Student: The target is the archaeal flagellin N-terminal-like domain protein from Haloquadratum walsbyi.

Target sequence: MSGTAVLTSMAGCATIRDFTSDVALEEVNVFNMVDRQIKGSIEVVAPAGDIVIERTFELEHEQDQNIADVFGVTGEYVVNVELINTEIAGTSQAIKTVSIDDTNEQRIGAVLNTTQASEPIVIRVGTTPKDFLEVGN

Starting minibinder: PSEEEEIDAFLEEAFAEFRRERRGATPSEIVRALLALGQEKYPSVSTSQLWRLVIRVLRRRRRRRRAAQ

Here is the predicted structure of the unmutated complex.
């Protein structure tokens, strides 16, 4: 389910859409917070060595892509995010190993940050949209 | 041999060595270790290329294991 199609009713009022409250997390999520379209790829290697994700994404500003049915086991997952034909503040790739200790509650988020962020591509574990998208926390 | 073939052979041997020395290490932990080793030994090779080569080794070893069953 894309978070954008469900929330089209607000065009006629001065209503401020809270992006974080519109996001429905799955097990692995990619968020584009850069003010332009970003194309890239994400790959995830599970503890046993299976490549459980091998996807491309093409995201507009504040769009996300969500991938379910990834975590079969707890353990260390290796995540590679590469940008295609672009960079964010000189960065076009990030690789991070993350620990999933609770496959039911924990999620992986890859955040493509604005050019003013200290970390252009952040890969982390969290449980709620705010864990990935709240600036300044 | 090409540089790519040299790196492939290095990573294949390193994978086998990690398996022998660290019997509890998972394949994903070995992937992480191989990336670090490759970056150190081949600093002029991009991380993207090293990732491709590590994944190639991983897939080749998994294919061999299935074929031996």
């Amino acid at each position: 389910m894309s978070g954008t199609a469900v929330l089209t009713s607000m065009a006629g009022c001065a209503t401020i859409r809270d992006f974080t409250s519109d996001v429905a997390l799955e097990e692995v999520n990619v968020f584009n917070m850069v003010d332009r379209q970003i194309k890239g790829s994400i790959e995830v290697v599970a503890p046993a060595g299976d490549i459980v994700i091998e996807r491309t994404f093409e995201l507009e500003h504040e769009q996300d892509q969500n991938i379910a049915d990834v975590f079969g086991v707890t353990g260390e997952y290796v995540v590679n995010v590469e940008l295609i034909n672009t960079e964010i503040a000189g960065t076009s790739q990030a690789i991070k190993t993350v620990s999933i200790d609770d496959t039911n509650e924990q999620r992986i988020g890859a955040v493509l940050n604005t050019t003013q962020a200290s970390e252009p591509i952040v890969i982390r574990v969290g449980t709620t949209p705010k864990d990935f998208l709240e600036v300044g926390n | 041999p090409s540089e790519e073939e040299e790196i492939d052979a290095f990573l294949e041997e390193a994978f086998a060595e990690f398996r022998r020395e660290r019997r509890g290490a998972t394949p994903s932990e070995i992937v992480r270790a191989l990336l670090a080793l490759g970056q150190e030994k081949y600093p002029s090779v991009s991380t993207s290329q090293l990732w491709r080569l590590v994944i190639r080794v991983l897939r080749r070893r998994r294919r061999r294991r299935r074929a031996a069953q």

Every structure here, and every gain, loss or tie, is computed rather than measured.

Do the binder replacements Ser28Gly and Arg62Tyr make it stick better?

Tutor: No, predicted binding is far worse. Binder Ser28 hydrogen-bonds to the target backbone at Pro47 and Glu76, whereas glycine only grazes target Val78. Tyrosine at 62 still rests on target Gly49 but loses arginine's salt bridge to Asp50 and its hydrogen bond to the Ala48 backbone. Either replacement could be responsible. The start remains the working design.

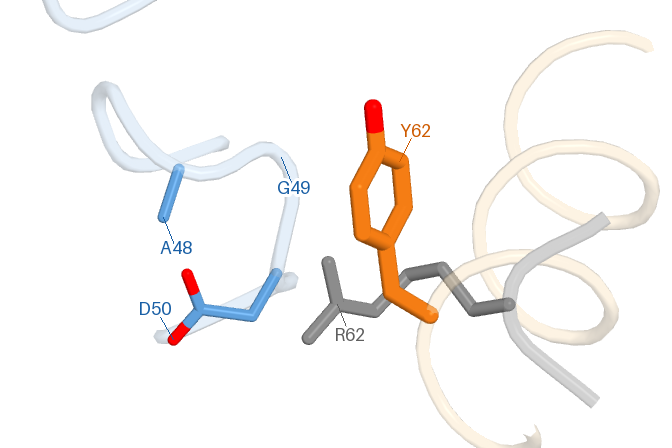
Arg62Tyr beside target Ala48, Gly49 and Asp50, with the old side chain gray, the new one orange and target residues blue. Each close-up shows one of several predicted models, with close polar atoms joined by dashes; the discussion ignores those that don't recur across predictions.

Student: Which binds more tightly, the working design or a variant with Arg32Tyr, Thr47Tyr, Trp51Tyr and Ile55Trp?

Tutor: The working design, by a wide predicted margin. The variant cannot be placed reliably, so its contacts are unknown. It gives up Arg32, which pairs with target Glu76, and Trp51, which lies across target Glu43, Val45, Val78, Asn80 and Ile95. A smaller ring may cover those strands less well.

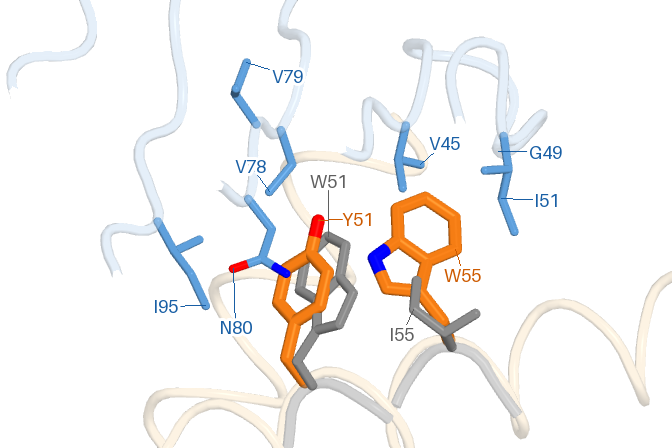
Trp51Tyr and Ile55Trp laid onto the earlier pose, near target Val45, Ile51, Val78 and Ile95.

Student: How do Thr26Phe, Pro27Phe, Leu35Phe and Trp51Gly alter recognition of the target?

Tutor: Modelled recognition worsens greatly, with no dependable binding position. Glycine removes the binder's broad Trp51 ring and its hydrogen bond to target Glu43. Phenylalanine may also crowd the spot where binder Leu35 meets target Ile95.

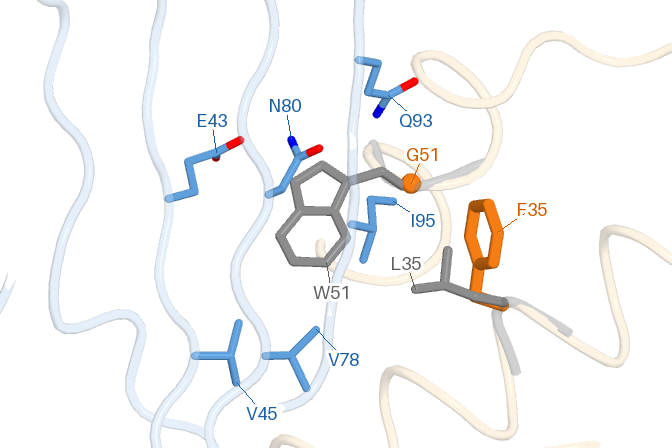
Trp51Gly and Leu35Phe overlaid on the earlier pose, near target Glu43, Val78 and Ile95.

Student: Do Ser48Thr and Arg59Leu make the binder stickier?

Tutor: No, it is predicted to be much less sticky, and its placement is uncertain. Binder Ser48 hydrogen-bonds to target Glu82 and Gln93, where threonine's extra methyl might fit poorly. Binder Arg59 lies against target Ile51 and forms a salt bridge with Glu54, which uncharged leucine cannot do.

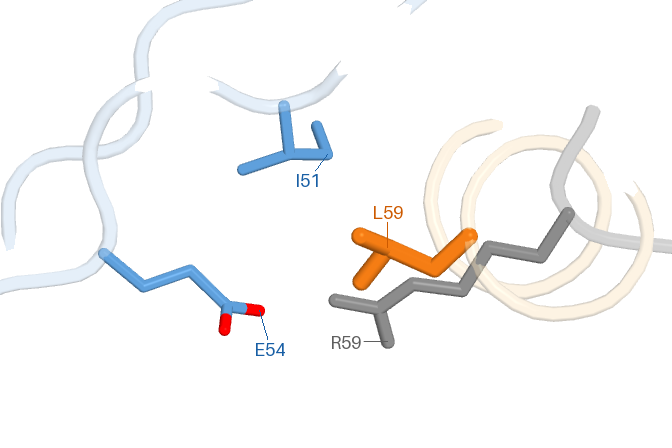
Arg59Leu with target Ile51 and Glu54.

Student: Does binding improve with Pro27Leu, Trp51Tyr, Ile55Pro and Arg62Met?

Tutor: No, computed binding is far worse, and no clear arrangement emerges. The binder loses its large ring at 51 and the charge that pairs with target Asp50. Proline at 55, lacking a backbone hydrogen to donate, probably also distorts the binder's third helix.

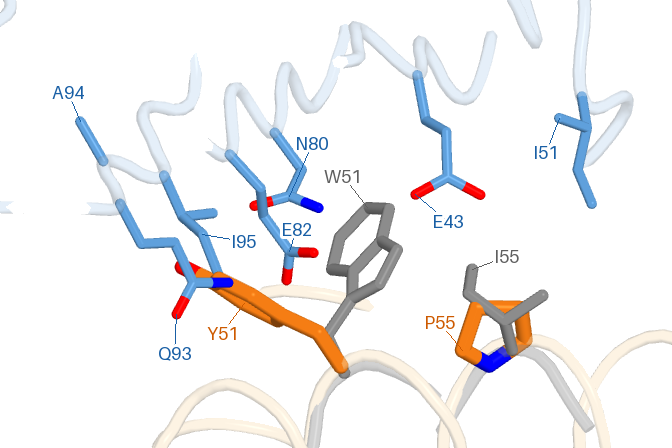
Trp51Tyr and Ile55Pro laid onto the earlier pose, near target Glu43, Ile51 and Asn80.

Student: Compare Ser28Ala plus Arg62Ala with the working design: which binds more tightly?

Tutor: Neither; the predictions look equivalent, so the working design stays. Binder Ala28 trades serine's hydrogen bonds for packing against target Glu76, and Ala62 makes no lasting contact. Meanwhile binder Pro27 gains contact with target Pro47, and binder Ile55 with target Ile51. The new packing may offset the lost polar bonds.

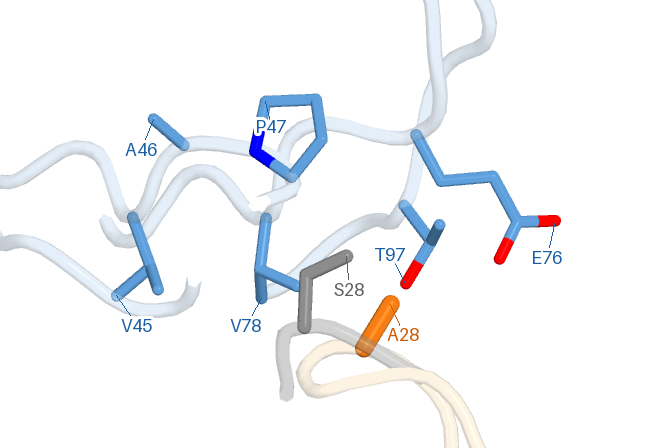
Ser28Ala with target Pro47, Glu76 and Val78.

Student: What happens to recognition with Pro27Leu, Arg32Glu, Arg52Lys and Leu58Ile?

Tutor: It is predicted to worsen sharply, leaving no trustworthy complex. Binder Glu32 would put a negative charge near target Glu76, and lysine may not reproduce binder Arg52's salt bridges to target Glu43 and Glu82. Both are plausible costs on this acidic surface.

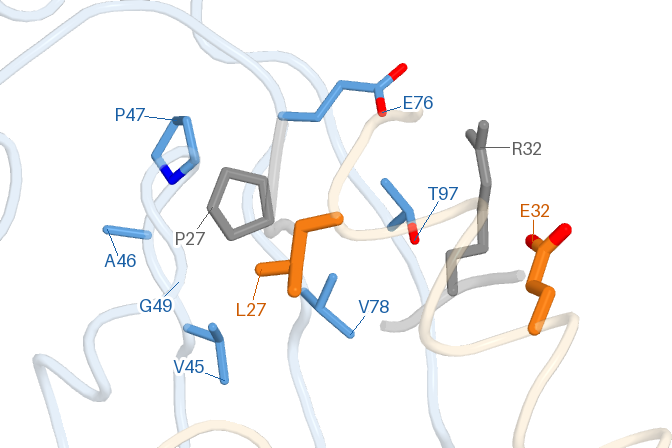
Pro27Leu and Arg32Glu with target Pro47, Gly49, Glu76 and Thr97.

Student: Is the binder stickier with Thr26Asp, Glu29Asn, Ser48Lys and Arg62Tyr?

Tutor: No, far less sticky in the prediction, with its position unresolved. Removing binder Glu29 should ease repulsion from target Glu76, but Asp26 adds another acid nearby. The binder also loses the serine that bonds to target Glu82 and the arginine that pairs with Asp50.

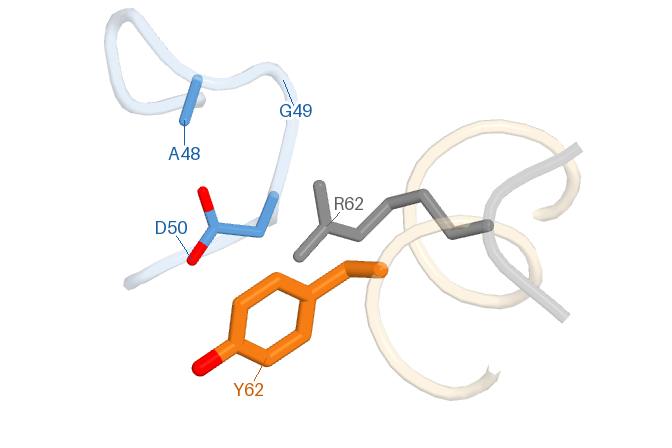
Arg62Tyr with target Ala48, Gly49 and Asp50.

Student: Do Glu6Arg and Thr47Leu help it stick?

Tutor: Yes, predicted binding improves, and both enter the working design. Binder Leu47 touches target Gln93 and Ile95 as threonine does, but its larger, nonpolar side chain may suit the isoleucine better. Binder position 6 has no stable contact before or after, though making it positive could favor an acidic target. This trial does not separate the two effects.

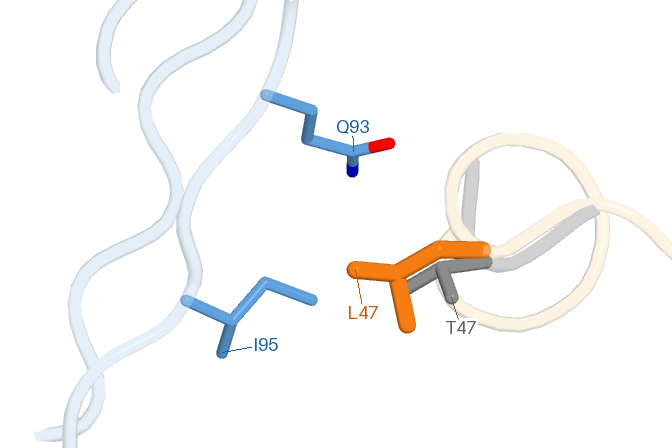
Thr47Leu with target Gln93 and Ile95.

Student: Which holds tighter, this working design or its variant with Ser28Gly, Trp51Tyr, Arg52Gln and Ile55Leu?

Tutor: The working design is expected to, by far; the variant finds no convincing fit. Binder Gln52 cannot keep the salt bridge to target Glu82, Tyr51 offers less surface than tryptophan, and Gly28 may loosen the second helix.

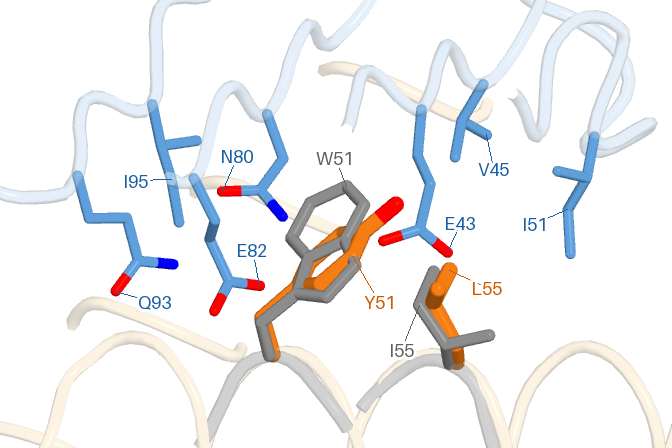
Trp51Tyr and Ile55Leu overlaid on the earlier pose, near target Glu43, Val45, Ile51 and Ile95.

Student: How do Arg52Lys and Arg62Ala affect recognition?

Tutor: Computed recognition becomes far worse. Neither new side chain holds a contact, so the salt bridges to target Glu82 and Asp50 disappear. Since Arg62Ala is tolerated alongside Ser28Ala, suspicion falls on Arg52Lys, although the backgrounds differ. Arginine's reach and forked tip may matter there beyond its charge.

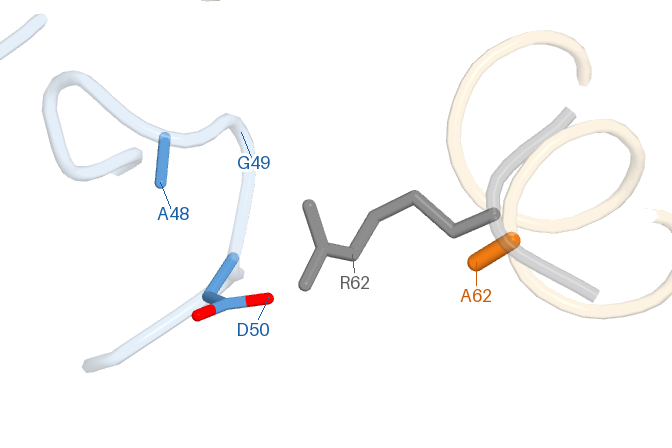
Arg62Ala with target Ala48, Gly49 and Asp50.

Student: Do Leu58Ser and Arg65Ile give a stickier binder?

Tutor: No, it is modelled as less sticky. Small, polar serine loses leucine's packing against target Val45 and Gly49, and binder Arg59 loses its salt bridge to target Glu54. Binder position 65 has no firm contact either way, making Leu58Ser the likelier cause.

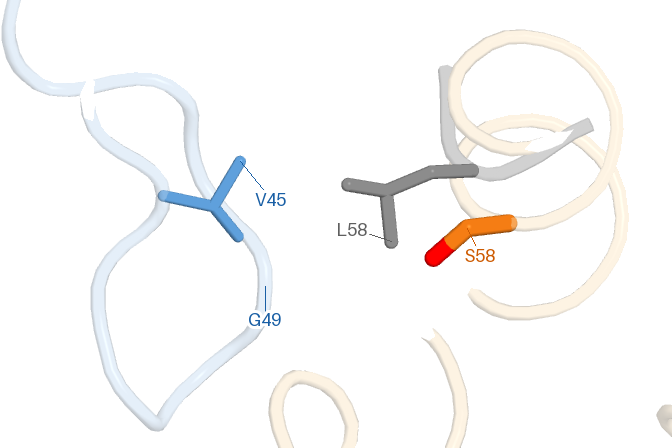
Leu58Ser with target Val45 and Gly49.

Student: Does it stick better with Ser28Trp, Leu47Tyr, Ser48His and Arg59Asn?

Tutor: No, predicted binding falls steeply, and the binder's placement is unclear. Its serines at 28 and 48 sit close enough to hydrogen-bond with the target, so rings may not fit there. Asparagine at 59 also lacks the charge to pair with target Glu54.

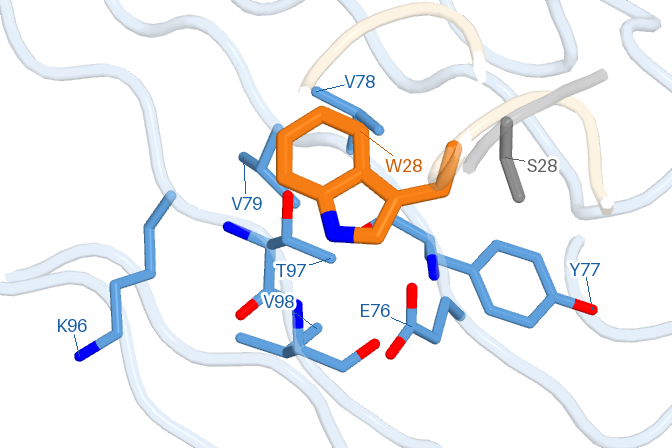
Ser28Trp laid onto the earlier pose, near target Glu76, Val78 and Thr97.

Student: Between the working design and Arg32Val plus Trp51Phe, which binds more tightly?

Tutor: The working design, by a large computed margin. The variant has no reliable geometry to inspect. Phenylalanine stays aromatic but cannot donate tryptophan's hydrogen bond to target Glu43, and valine offers nothing polar to target Glu76 or Thr97.

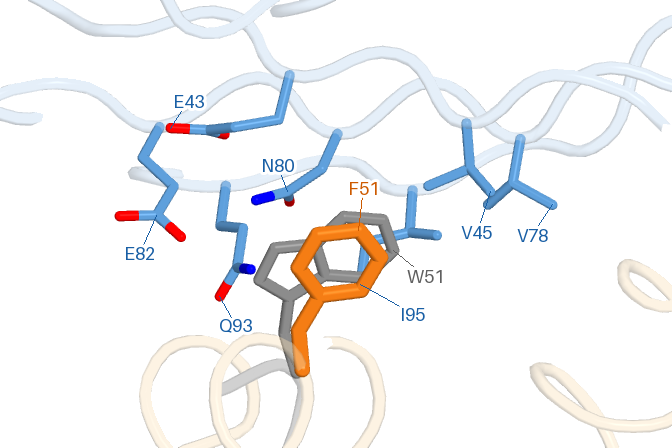
Trp51Phe with target Glu43, Val45, Val78, Asn80 and Ile95.

Student: How does recognition respond to Ser28Asn, Ser48Thr, Trp51Met and Arg65Trp?

Tutor: It worsens greatly in the prediction, and the contacts cannot be assigned. Flexible methionine probably substitutes poorly for a flat ring spanning the target's strands, though the accompanying replacements may share the blame.

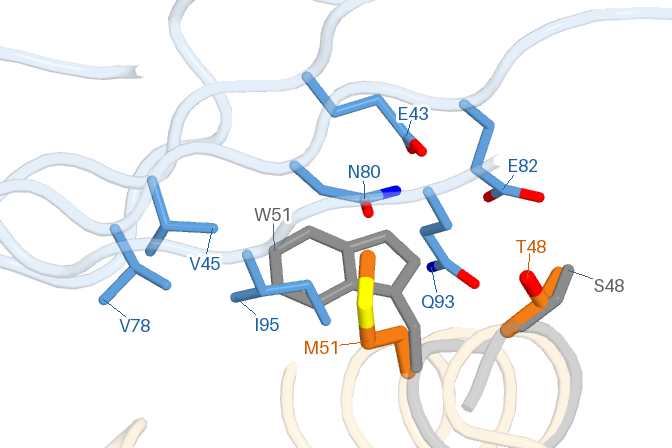
Trp51Met and Ser48Thr overlaid on the earlier pose, near target Glu43, Val78, Glu82 and Gln93.

Student: Would Ser28Asp, Leu35Ile, Ser48Arg and Arg52Lys make it stickier?

Tutor: No, it is expected to be much less sticky, with no well-defined complex. Binder Asp28 may repel target Glu76, arginine may be too bulky at 48, and Lys52 may again fail to engage target Glu82.

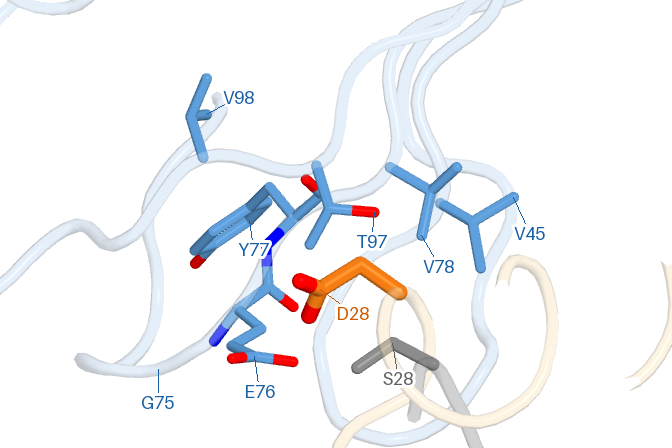
Ser28Asp laid onto the earlier pose, near target Glu76, Val78 and Thr97.

Student: Do Val31Gly and Leu35Tyr improve binding?

Tutor: No, modelled binding is far worse, and where the variant sits is uncertain. Binder Val31 and Leu35 meet target Val78 and Ile95 respectively. Glycine probably leaves a gap in this nonpolar patch, while tyrosine may overfill it.

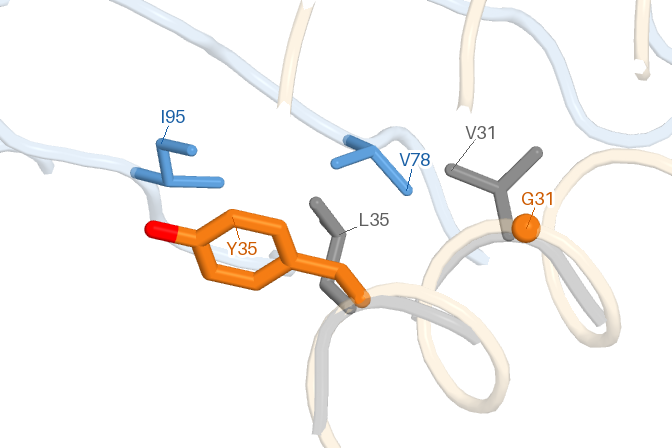
Leu35Tyr and Val31Gly overlaid on the earlier pose, near target Val78 and Ile95.

Student: Compare a variant carrying Pro27Ile, Ser28Ala, Arg32Gln and Ile55Leu with the working design: which binds more tightly?

Tutor: The variant is predicted to, and it becomes the working design. Binder Ile27 lies against target Pro47 and Gly49, where proline meets Ala48 and Gly49. Binder Ala28 gives up serine's hydrogen bonds and rests on target Glu76, which loses its salt bridge but gains a hydrogen bond from binder Thr26. Binder Gln32 hydrogen-bonds to target Thr97, and Leu55 settles against target Ile51, which isoleucine only brushes. Closer packing may outweigh the losses, including binder Leu58's and Arg62's contacts with target Gly49, but no single replacement can take the credit.

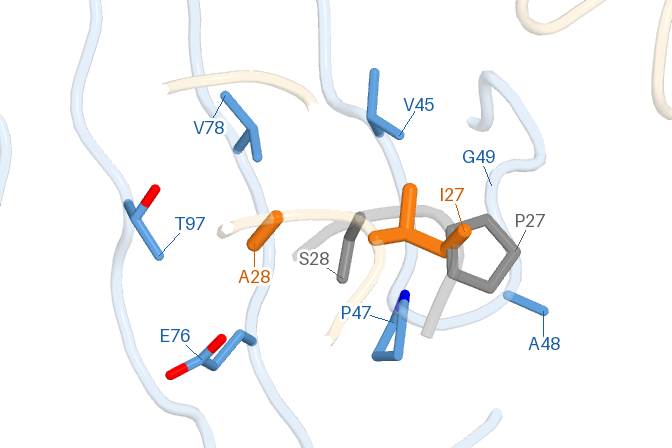
Ser28Ala and Pro27Ile with target Pro47, Ala48, Gly49 and Glu76.

Student: How do Gln32Lys and Arg59His alter recognition?

Tutor: Predicted recognition worsens, so neither is kept. Binder Lys32 loses the hydrogen bond to target Thr97 and makes no stable contact despite its positive charge. Binder His59, shorter than arginine and mostly neutral, loses both target Ile51 and Glu54. Binder Leu58 also slips off target Val45.

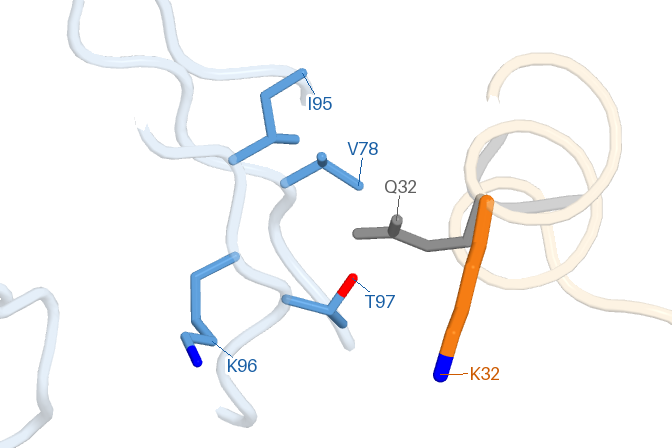
Gln32Lys with target Val78, Ile95, Lys96 and Thr97.

Student: Which design comes out best overall?

Tutor: The one carrying Glu6Arg, Pro27Ile, Ser28Ala, Arg32Gln, Thr47Leu and Ile55Leu, whose predicted binding is far better than the start's.

Its sequence: PSEEERIDAFLEEAFAEFRRERRGATIAEIVQALLALGQEKYPSVSLSQLWRLVLRVLRRRRRRRRAAQ

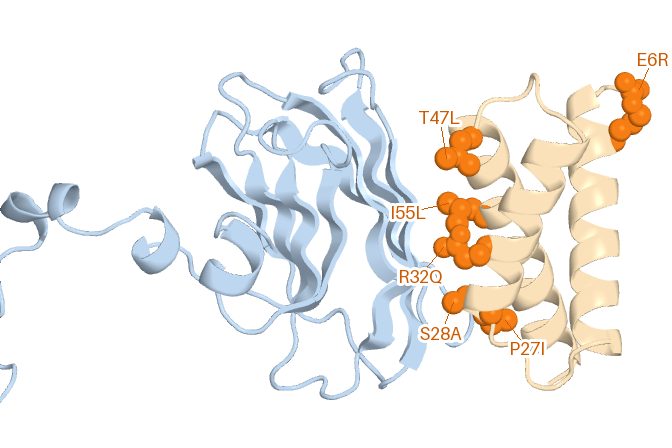
The whole final complex, with the target pale blue, the binder pale orange and side chains that differ from the start as orange spheres.

Student: What does this target want from a binder?

Tutor: The predictions favor two helices presenting a nonpolar center with polar and positive edges. Binder Trp51 spans the target's strands and hydrogen-bonds to its Glu43; every variant replacing it fares far worse, though none changes it alone. Aliphatic side chains surround it: Val31 on target Val78, Leu35 and Leu47 on target Ile95, Leu55 on target Ile51, Leu58 on target Val45, and Ile27 on the target's Pro47 loop.

At the edges, they favor binder Arg52 for target Glu43 and Glu82, and Arg59 for target Glu54, while binder Arg62 seems more dispensable. Small residues suit the close approaches, alanine at 28 and serine at 48, and neutral Gln32 can serve by bonding to target Thr97.

Because replacements come in groups, the cautions are inferences: avoid bulk at binder positions 28 and 48, new acids facing target Glu76, glycine or proline within the contact helices, and shrinking the nonpolar center. Nor do the predictions support treating lysine or histidine as a stand-in for a well-placed arginine.